Mutating a nanobody against nicotinamide-nucleotide adenylyltransferase

A methionine, flexible and greasy, projects from a helix at the site where this nanobody is modelled to sit. The target is nicotinamide-nucleotide adenylyltransferase from Thermoproteota, an enzyme of NAD biosynthesis. However plausible they look, all the structures and binding effects here are computed, not measured.

Target sequence: MVRRTLFFGRFQPFHLGHLMVVKWALEERKYDEIVIMVGMASESHTPRNPFTAGERIWMIREALREAGIDLSRIITATLPTMEVHVGAAHYVLTHVPPVESIITRNPVIARVFREAGIKVEKPPAFNRNELRGEHIRRLIAAGGAWEHLVPPAVVRIIREIDGVARIREITTED

Starting nanobody (VHH): DVQLQASGGGSVQAGGSLRLSCVASQNVSKFNELGWYRQVPGSQRERVALIYLNLTMTAGSVEGRFTISRDNAKNSIYLQMNNLKPEDSAVYYCRAQNGRSYWGQGTQVTVSS

Modelled complex:
Amino acid sequence: MVRRTLFFGRFQPFHLGHLMVVKWALEERKYDEIVIMVGMASESHTPRNPFTAGERIWMIREALREAGIDLSRIITATLPTMEVHVGAAHYVLTHVPPVESIITRNPVIARVFREAGIKVEKPPAFNRNELRGEHIRRLIAAGGAWEHLVPPAVVRIIREIDGVARIREITTED
Amino acid sequence: DVQLQASGGGSVQAGGSLRLSCVASQNVSKFNELGWYRQVPGSQRERVALIYLNLTMTAGSVEGRFTISRDNAKNSIYLQMNNLKPEDSAVYYCRAQNGRSYWGQGTQVTVSS
């Protein structure tokens, strides 16, 4: 049986902490496949969700390729919203192949999935205060140093789509 | 064309320490990932520690006991192993990767009770 796990997040953008969780799932927890589900997939060009779901998937796949991960082990999926408070586990699970577990440190998500009979994997905390999407987006908007917080492939994609300018324009009033 | 030479293994009593070294034939800063793996006969290799770019991760089984580091000036990767247990006995391999993987030849660690 294929051992498959679910990693659910917004990935705005995919950063080094996210990449380390994927490596941990595949290399230490020995899952055959990981489903990386992009939440709030219908929202883009907002301060909290500047990148489209397609751009986020592109960032994820290129970052994992750069890290030497066999992409045949990676399944990407989308969820239009993150409003998954009630009945959320079953709703989320309809969007993915069967998974034996979910990777999360969020206690509410952990409880909801545990009640649905899905094992919860708590990943190591990569506890740099800097490895958070909000912090990275704030640095980009302010002209601060952000490139070292994301995989090099993500830097290149953000530059290619003019993402720095996008974030600055949608975050500030001219 | 990249060679890795691991050393520093040996026999030690439980509770003891060892420091493994791995010298690369090229500058270790050229690699996105550096790591240490171990293998017990009849089992698959398992990762015990890695550095990816500037982040480190250690396996849960050795957390708090093993520390990976590098020294770019010496083209070297290290594994500091403290509070060793008999279950840590294995052949330890270093690895370097930047798209393609390169492995050292391994160094034996034996921990006696």
């Amino acid at each position: 049986m294929v051992r498959r796990t679910l990693f659910f997040g917004r990935f705005q953008p995919f950063h080094l902490g996210h990449l380390m969780v994927v490596k941990w799932a595949l290399e230490e927890r020995k899952y055959d496949e990981i489903v990386i589900m992009v939440g709030m997939a219908s929202e883009s060009h907002t301060p909290r969700n500047p990148f489209t779901a397609g751009e986020r998937i592109w960032m994820i796949r290129e970052a994992l390729r750069e890290a030497g991960i066999d992409l045949s082990r990676i399944i990407t999926a989308t969820l239009p919203t993150m409003e998954v408070h009630v009945g959320a586990a079953h709703y989320v699970l309809t969007h993915v192949p069967p998974v034996e577990s979910i990777i999360t440190r969020n206690p509410v998500i952990a409880r909801v999935f545990r009640e649905a009979g899905i094992k919860v994997e708590k990943p190591p905390a990569f506890n740099r205060n800097e490895l958070r999407g909000e912090h990275i987006r704030r640095l980009i908007a302010a002209g601060g140093a952000w490139e070292h917080l994301v995989p090099p492939a993500v830097v290149r994609i953000i530059r290619e789509i003019d993402g720095v300018a996008r974030i600055r324009e949608i975050t500030t009033e001219d | 064309d990249v060679q890795l030479q691991a050393s520093g293994g040996g026999s030690v009593q439980a509770g003891g320490s060892l420091r493994l070294s791995c010298v690369a034939s090229q500058n270790v800063s050229k690699f996105n990932e550096l790591g240490w793996y171990r293998q017990v006969p009849g089992s698959q290799r398992e990762r015990v520690a890695l550095i990816y770019l500037n982040l480190t991760m250690t396996a849960g089984s050795v957390e708090g006991r093993f520390t990976i580091s590098r020294d770019n000036a010496k083209n070297s990767i290290y594994l500091q192993m403290n509070n060793l247990k008999p279950e840590d006995s294995a052949v330890y391999y270093c690895r370097a990767q930047n798209g393609r993987s390169y492995w050292g030849q391994g160094t034996q660690v034996t921990v006696s009770s």

Numbering runs sequentially along each chain, not by an antibody scheme. The methionine is the target's Met20, and the binder's CDR2 residues Leu50, Tyr52, Leu55 and Met57 gather around it. Nearby, binder Glu33 forms a salt bridge with target Lys23, and binder Arg47 pairs with target Glu27 and Glu28. Each mutant is made from the best design so far and compared with it.

Q: Would L55V disrupt binding to the target?

A: No, it is predicted to enhance binding. In CDR2, Leu55 rests against target Leu16, Met20, Arg128 and Leu131. Valine keeps Leu16 and Met20 and trades the others for Phe126, so a compact hydrophobic side chain may fit this patch better. Elsewhere, binder Asn54 gains a hydrogen bond to the backbone of target His148, binder Glu33 is no longer close to the like-charged target Glu27, and binder Gln97 loses its hydrogen bond to target Ala67. L55V is carried forward.

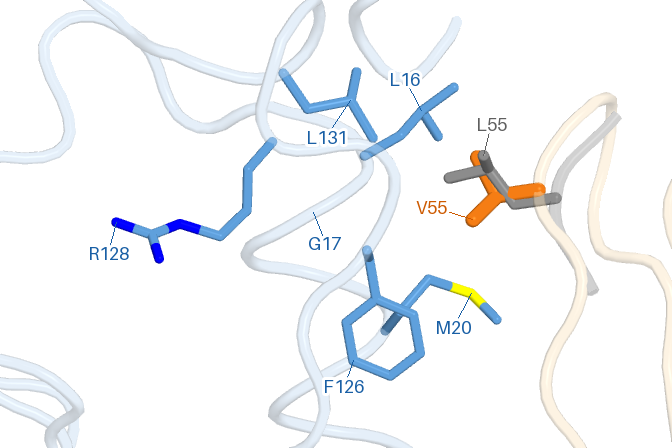
L55V, with the old side chain in gray, the new one in orange, and target Leu16, Met20, Phe126, Arg128 and Leu131 in blue. The close-ups each come from a single predicted structure, whose polar contacts are dashed; the text counts only contacts that most of the models share.

Q: Any binding penalty from Y52R?

A: Yes, a large predicted penalty. Tyr52 in CDR2 lies across target Leu16, Leu19, Met20, Lys23 and Ala67. With arginine, the nanobody cannot be placed reliably. A positive charge probably sits badly on a mostly nonpolar surface beside a lysine. Tyrosine stays.

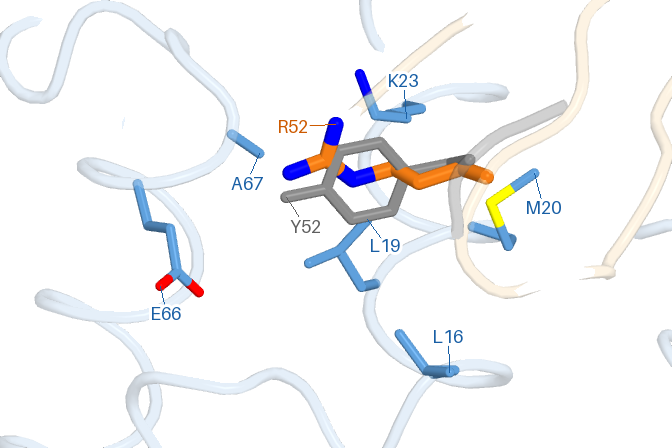
Y52R laid onto the earlier design's pose, with target Leu16, Leu19, Met20 and Lys23.

Q: How is binding affected by T58H?

A: It isn't, really, in the prediction. Thr58 in CDR2 only grazes target Glu28, and histidine does the same, so the ring appears to find nothing new to hold. The mutation is not kept.

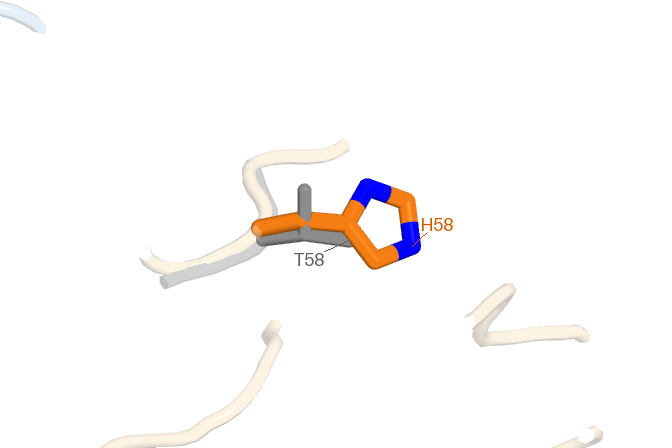
T58H, with no target residue near enough to draw.

Q: Quick sanity check on N54L: gain, loss, or wash?

A: A predicted loss. Asn54 in CDR2 hydrogen-bonds to the backbone of target His148. Leucine leans against that residue, but its side chain cannot make the bond, and the nonpolar contact seems a poor exchange here. Asparagine stays.

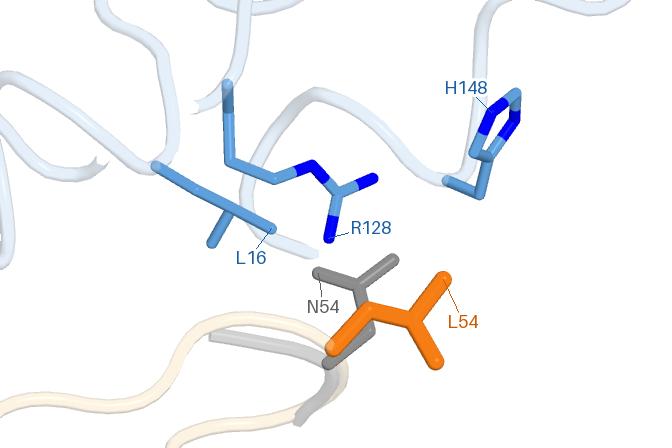
N54L beside target Leu16, Arg128 and His148.

Q: Would A59I disrupt binding?

A: Yes, modelled binding is weaker. Ala59 in CDR2 hardly reaches target Glu28, whereas isoleucine presses against it. That glutamate is a partner of binder Arg47 and the backbone of binder Gly60, and a bulky, greasy neighbor may be unwelcome in so polar a spot. Alanine is retained.

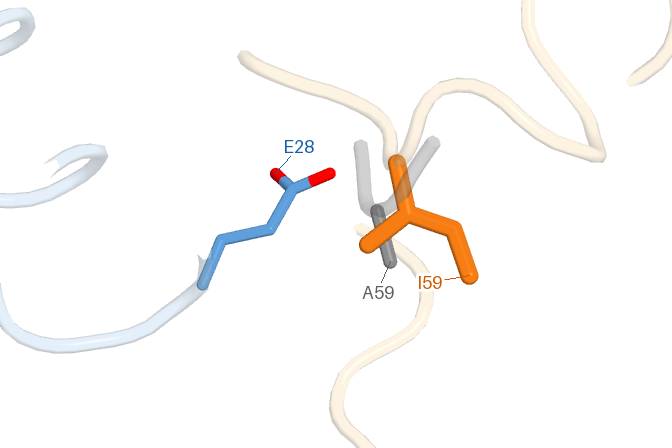
A59I next to target Glu28.

Q: Does Y52E carry a binding penalty?

A: Yes, the computed penalty is heavy. Of the tyrosine's broad footprint, glutamate keeps the packing against target Met20 and forms a salt bridge with target Lys23. The nanobody shifts, with its Gln44 hydrogen-bonding to target Arg29 and its Arg47 settling against target Glu28 and Phe126. Meanwhile binder Val55 leaves target Met20 and Phe126, and binder Asn54 loses its hydrogen bond. The new contacts apparently cannot repay the lost hydrophobic packing, and the mutant is dropped.

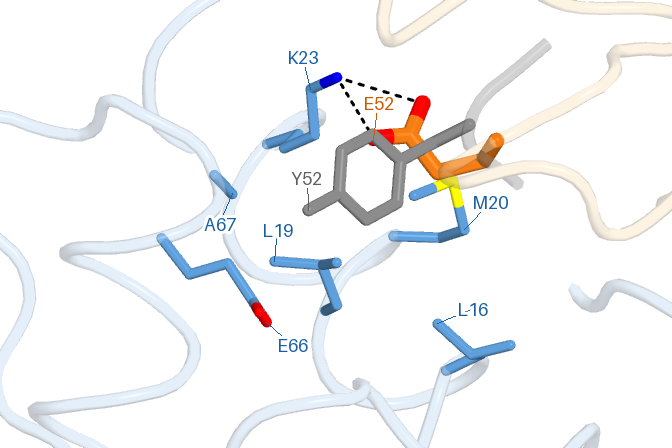
Y52E among target Leu16, Leu19, Met20, Lys23 and Ala67.

Q: How does Y52T affect binding?

A: Negatively, and by a wide predicted margin. No trustworthy arrangement of the complex emerges, so there are no new contacts to read. Threonine offers a hydroxyl, but is presumably too short to cover the target surface from Leu16 to Ala67 as the ring does. It is set aside.

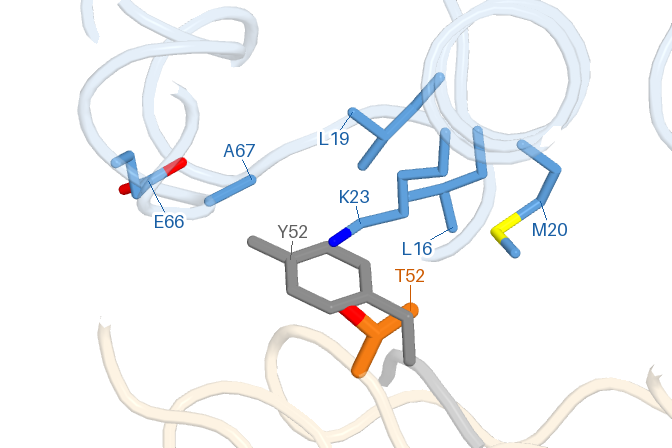
Y52T with target Leu16, Met20, Lys23, Glu66 and Ala67.

Q: A quick check on Y52F: gain, loss, or wash?

A: A computed loss, though milder than with arginine, glutamate or threonine. Phenylalanine still covers target Leu19, Met20, Lys23 and Ala67 but lets go of Leu16. Binder Leu53 also parts from target Pro152, and the hydrogen bonds from binder Asn54 and Gly60 to target His148 and Glu28 disappear. The ring seems to do much of the work, while the hydroxyl may help seat the loop. Tyrosine is kept.

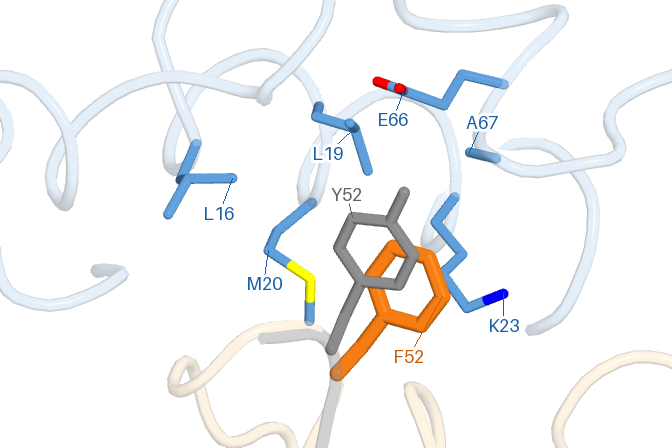
Y52F with target Leu16, Leu19, Met20, Lys23 and Ala67.

Q: Would N54D disrupt binding to the target?

A: Yes, binding is expected to suffer. Aspartate has nearly the shape of asparagine, yet it loses the bond to the backbone of target His148 and finds no lasting contact instead. One likely reason is that an amide can donate a hydrogen bond and a carboxylate cannot. The mutation is discarded.

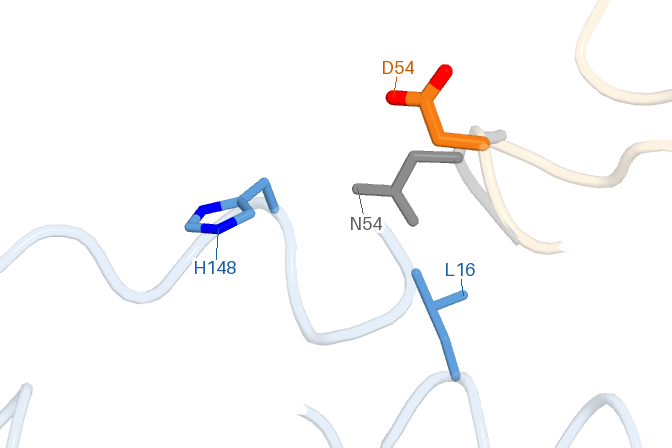
N54D near target Leu16 and His148.

Q: Any binding penalty from R100V?

A: None is predicted, and no bonus either. Neither arginine nor valine at this CDR3 position stays in touch with the target. Binder Glu33 comes close to target Glu27 again and binder Leu53 slips off target Leu16, with little apparent net effect. Arginine remains.

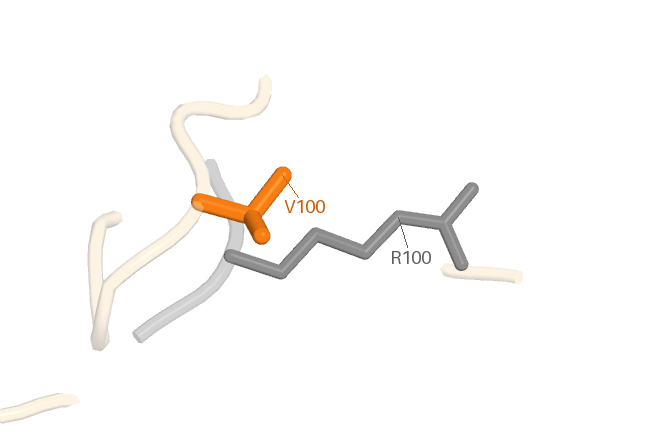
R100V, with no target residue within drawing distance.

Q: How is binding affected by N32L?

A: Positively, according to the prediction. Asn32 in CDR1 has no regular partner, while leucine nestles against target Glu66 and Pro152. The proline ring and the glutamate's carbon stem plausibly offer it nonpolar surface. Binder Gln97 also recovers its hydrogen bond to the backbone of target Ala67. The best design so far becomes L55V+N32L.

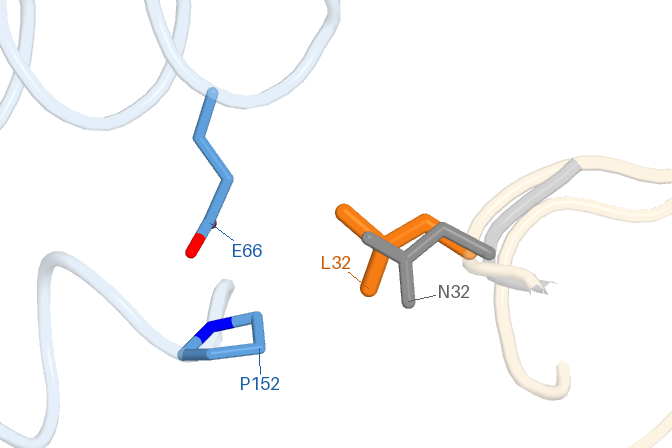
N32L with target Glu66 and Pro152.

Q: Is Q97F a gain, a loss, or a wash?

A: A predicted gain. This CDR3 position gives up its hydrogen bond to the backbone of target Ala67 and instead lays a ring against target Ala67 and Gly68. Such small residues leave the backbone accessible, which may suit a flat aromatic face better than a flexible amide. Q97F joins the best design so far.

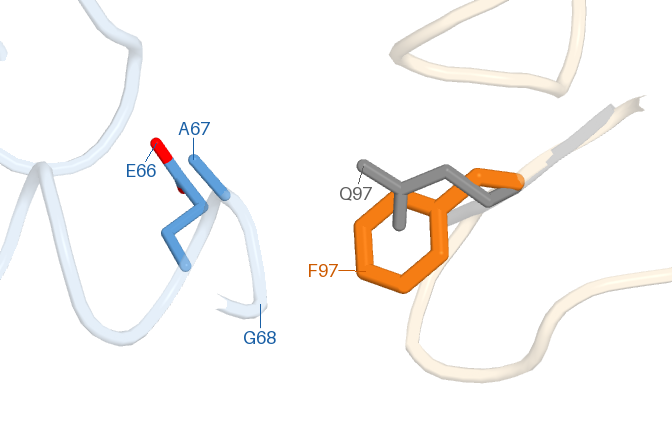
Q97F beside target Glu66, Ala67 and Gly68.

Q: Would Y52N disrupt binding?

A: Yes, severely, as modelled. Where tyrosine spans the target patch around Leu19 and Met20, the small, polar asparagine leaves the nanobody with no dependable placement. Even the added packing from binder Leu32 and Phe97 seems unable to cover for the missing ring. The mutant is dropped.

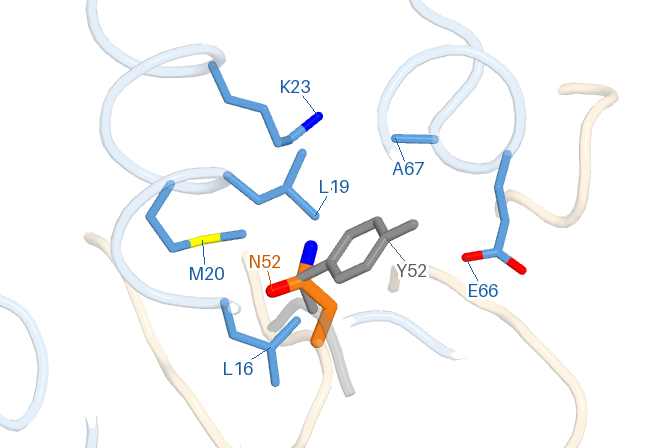
Y52N laid onto the earlier design's pose, with target Leu16, Leu19, Met20 and Lys23.

Q: Is there a binding penalty for L53G?

A: None is computed, nor any bonus. Leu53 in CDR2 touches target Leu16 and Pro152, and glycine holds on to neither. The contacts do not explain why that comes without a cost. With nothing gained, leucine stays.

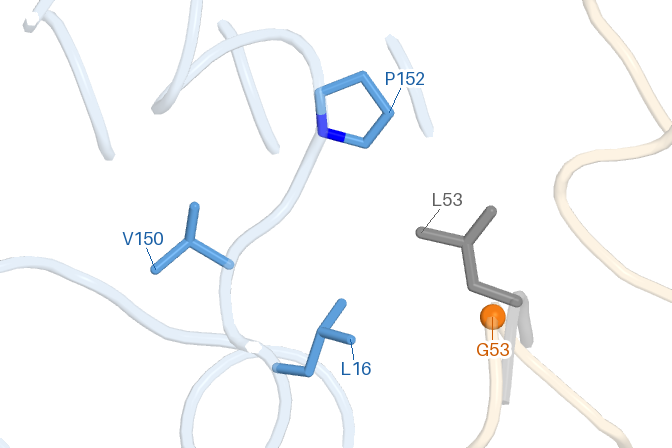
L53G near target Leu16, Val150 and Pro152.

Q: What does T56M do to binding?

A: Very little, by prediction. Thr56 in CDR2 just brushes target Phe126. The longer methionine brushes target Met20 as well, but neither touch looks substantial enough to matter. It is not adopted.

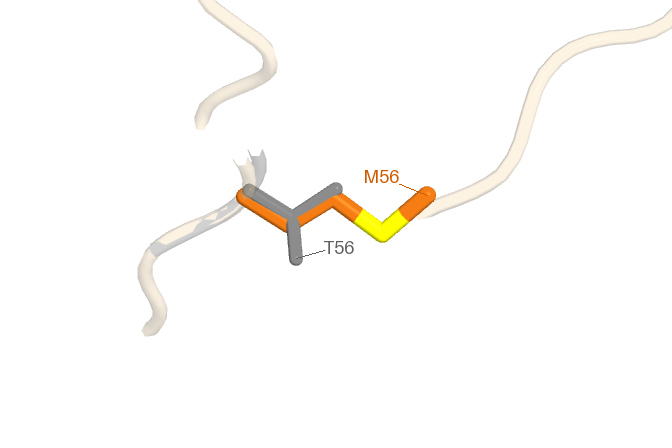
T56M, with no target residue close enough to appear.

Q: Quick sanity check on T56V: gain, loss, or wash?

A: A predicted wash. Valine swaps the threonine's hydroxyl for a methyl group and keeps the same glancing contact with target Phe126, suggesting that polarity matters little here. Threonine remains.

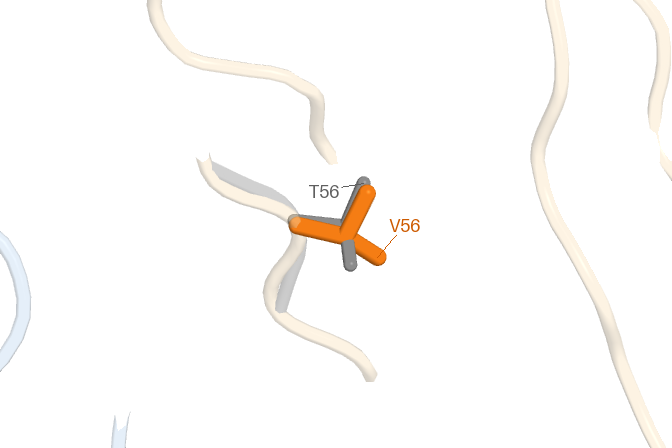
T56V, with no target residue near enough to show.

Q: Would N54R disrupt binding to the target?

A: No, modelled binding looks undisturbed. In the best design so far, binder Asn54 no longer bonds to target His148 and only skims target Asn127. Arginine lies against His148. It may escape the cost seen with leucine and aspartate because there is now no hydrogen bond to lose, or because its long, polar side chain suits the spot. The differing backgrounds leave this open, and the mutation is not kept.

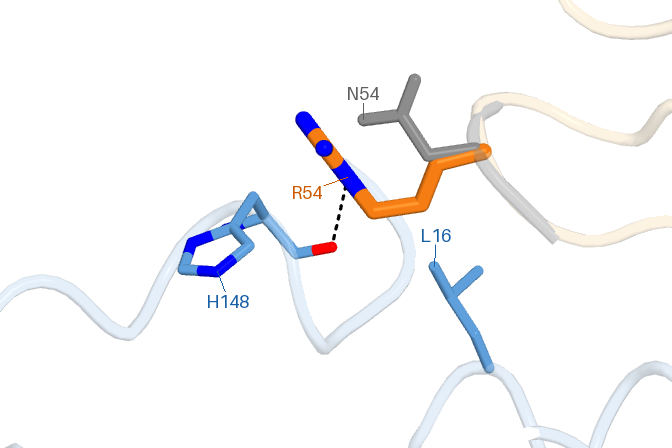
N54R beside target Leu16 and His148.

The overall best design is L55V+N32L+Q97F. It is predicted to bind far better than the starting nanobody, and its interface is modelled with confidence.

Final sequence: DVQLQASGGGSVQAGGSLRLSCVASQNVSKFLELGWYRQVPGSQRERVALIYLNVTMTAGSVEGRFTISRDNAKNSIYLQMNNLKPEDSAVYYCRAFNGRSYWGQGTQVTVSS

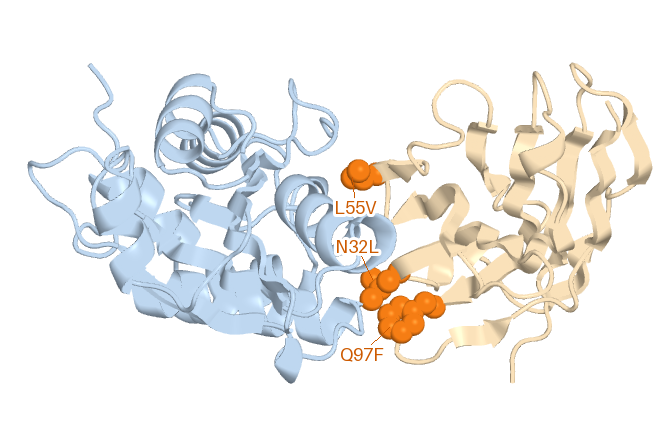
The whole final complex, with the target in pale blue, the binder in pale orange and the side chains changed by L55V+N32L+Q97F as orange spheres.

Above all, the predictions favor tyrosine at binder position 52, spread over target Leu16, Leu19, Met20, Lys23 and Ala67. Around it they favor hydrophobic side chains matched to the local surface: a compact valine at 55 against target Leu16, Met20 and Phe126, a phenylalanine at 97 over target Ala67 and Gly68, and a leucine at 32, which in the final model retains its contact with target Glu66 but not Pro152.

The final model also keeps binder Leu50 and Met57 on target Met20, with Met57 reaching target Trp24 and Phe126. Its polar edge pairs binder Glu33 with target Lys23, binder Arg47 with target Glu27 and Glu28, and the backbone of binder Gly60 with target Glu28. These binder positions are never mutated here, so their value is inferred from contacts alone.

The mutations tried at binder positions 53, 56, 58 and 100 make little predicted difference, and position 54 accepts asparagine or, in the final background, arginine. The predictions argue against leucine or aspartate at 54 where they cost a hydrogen bond, against a bulky isoleucine at 59 beside target Glu28, and most strongly against giving up the aromatic ring at 52.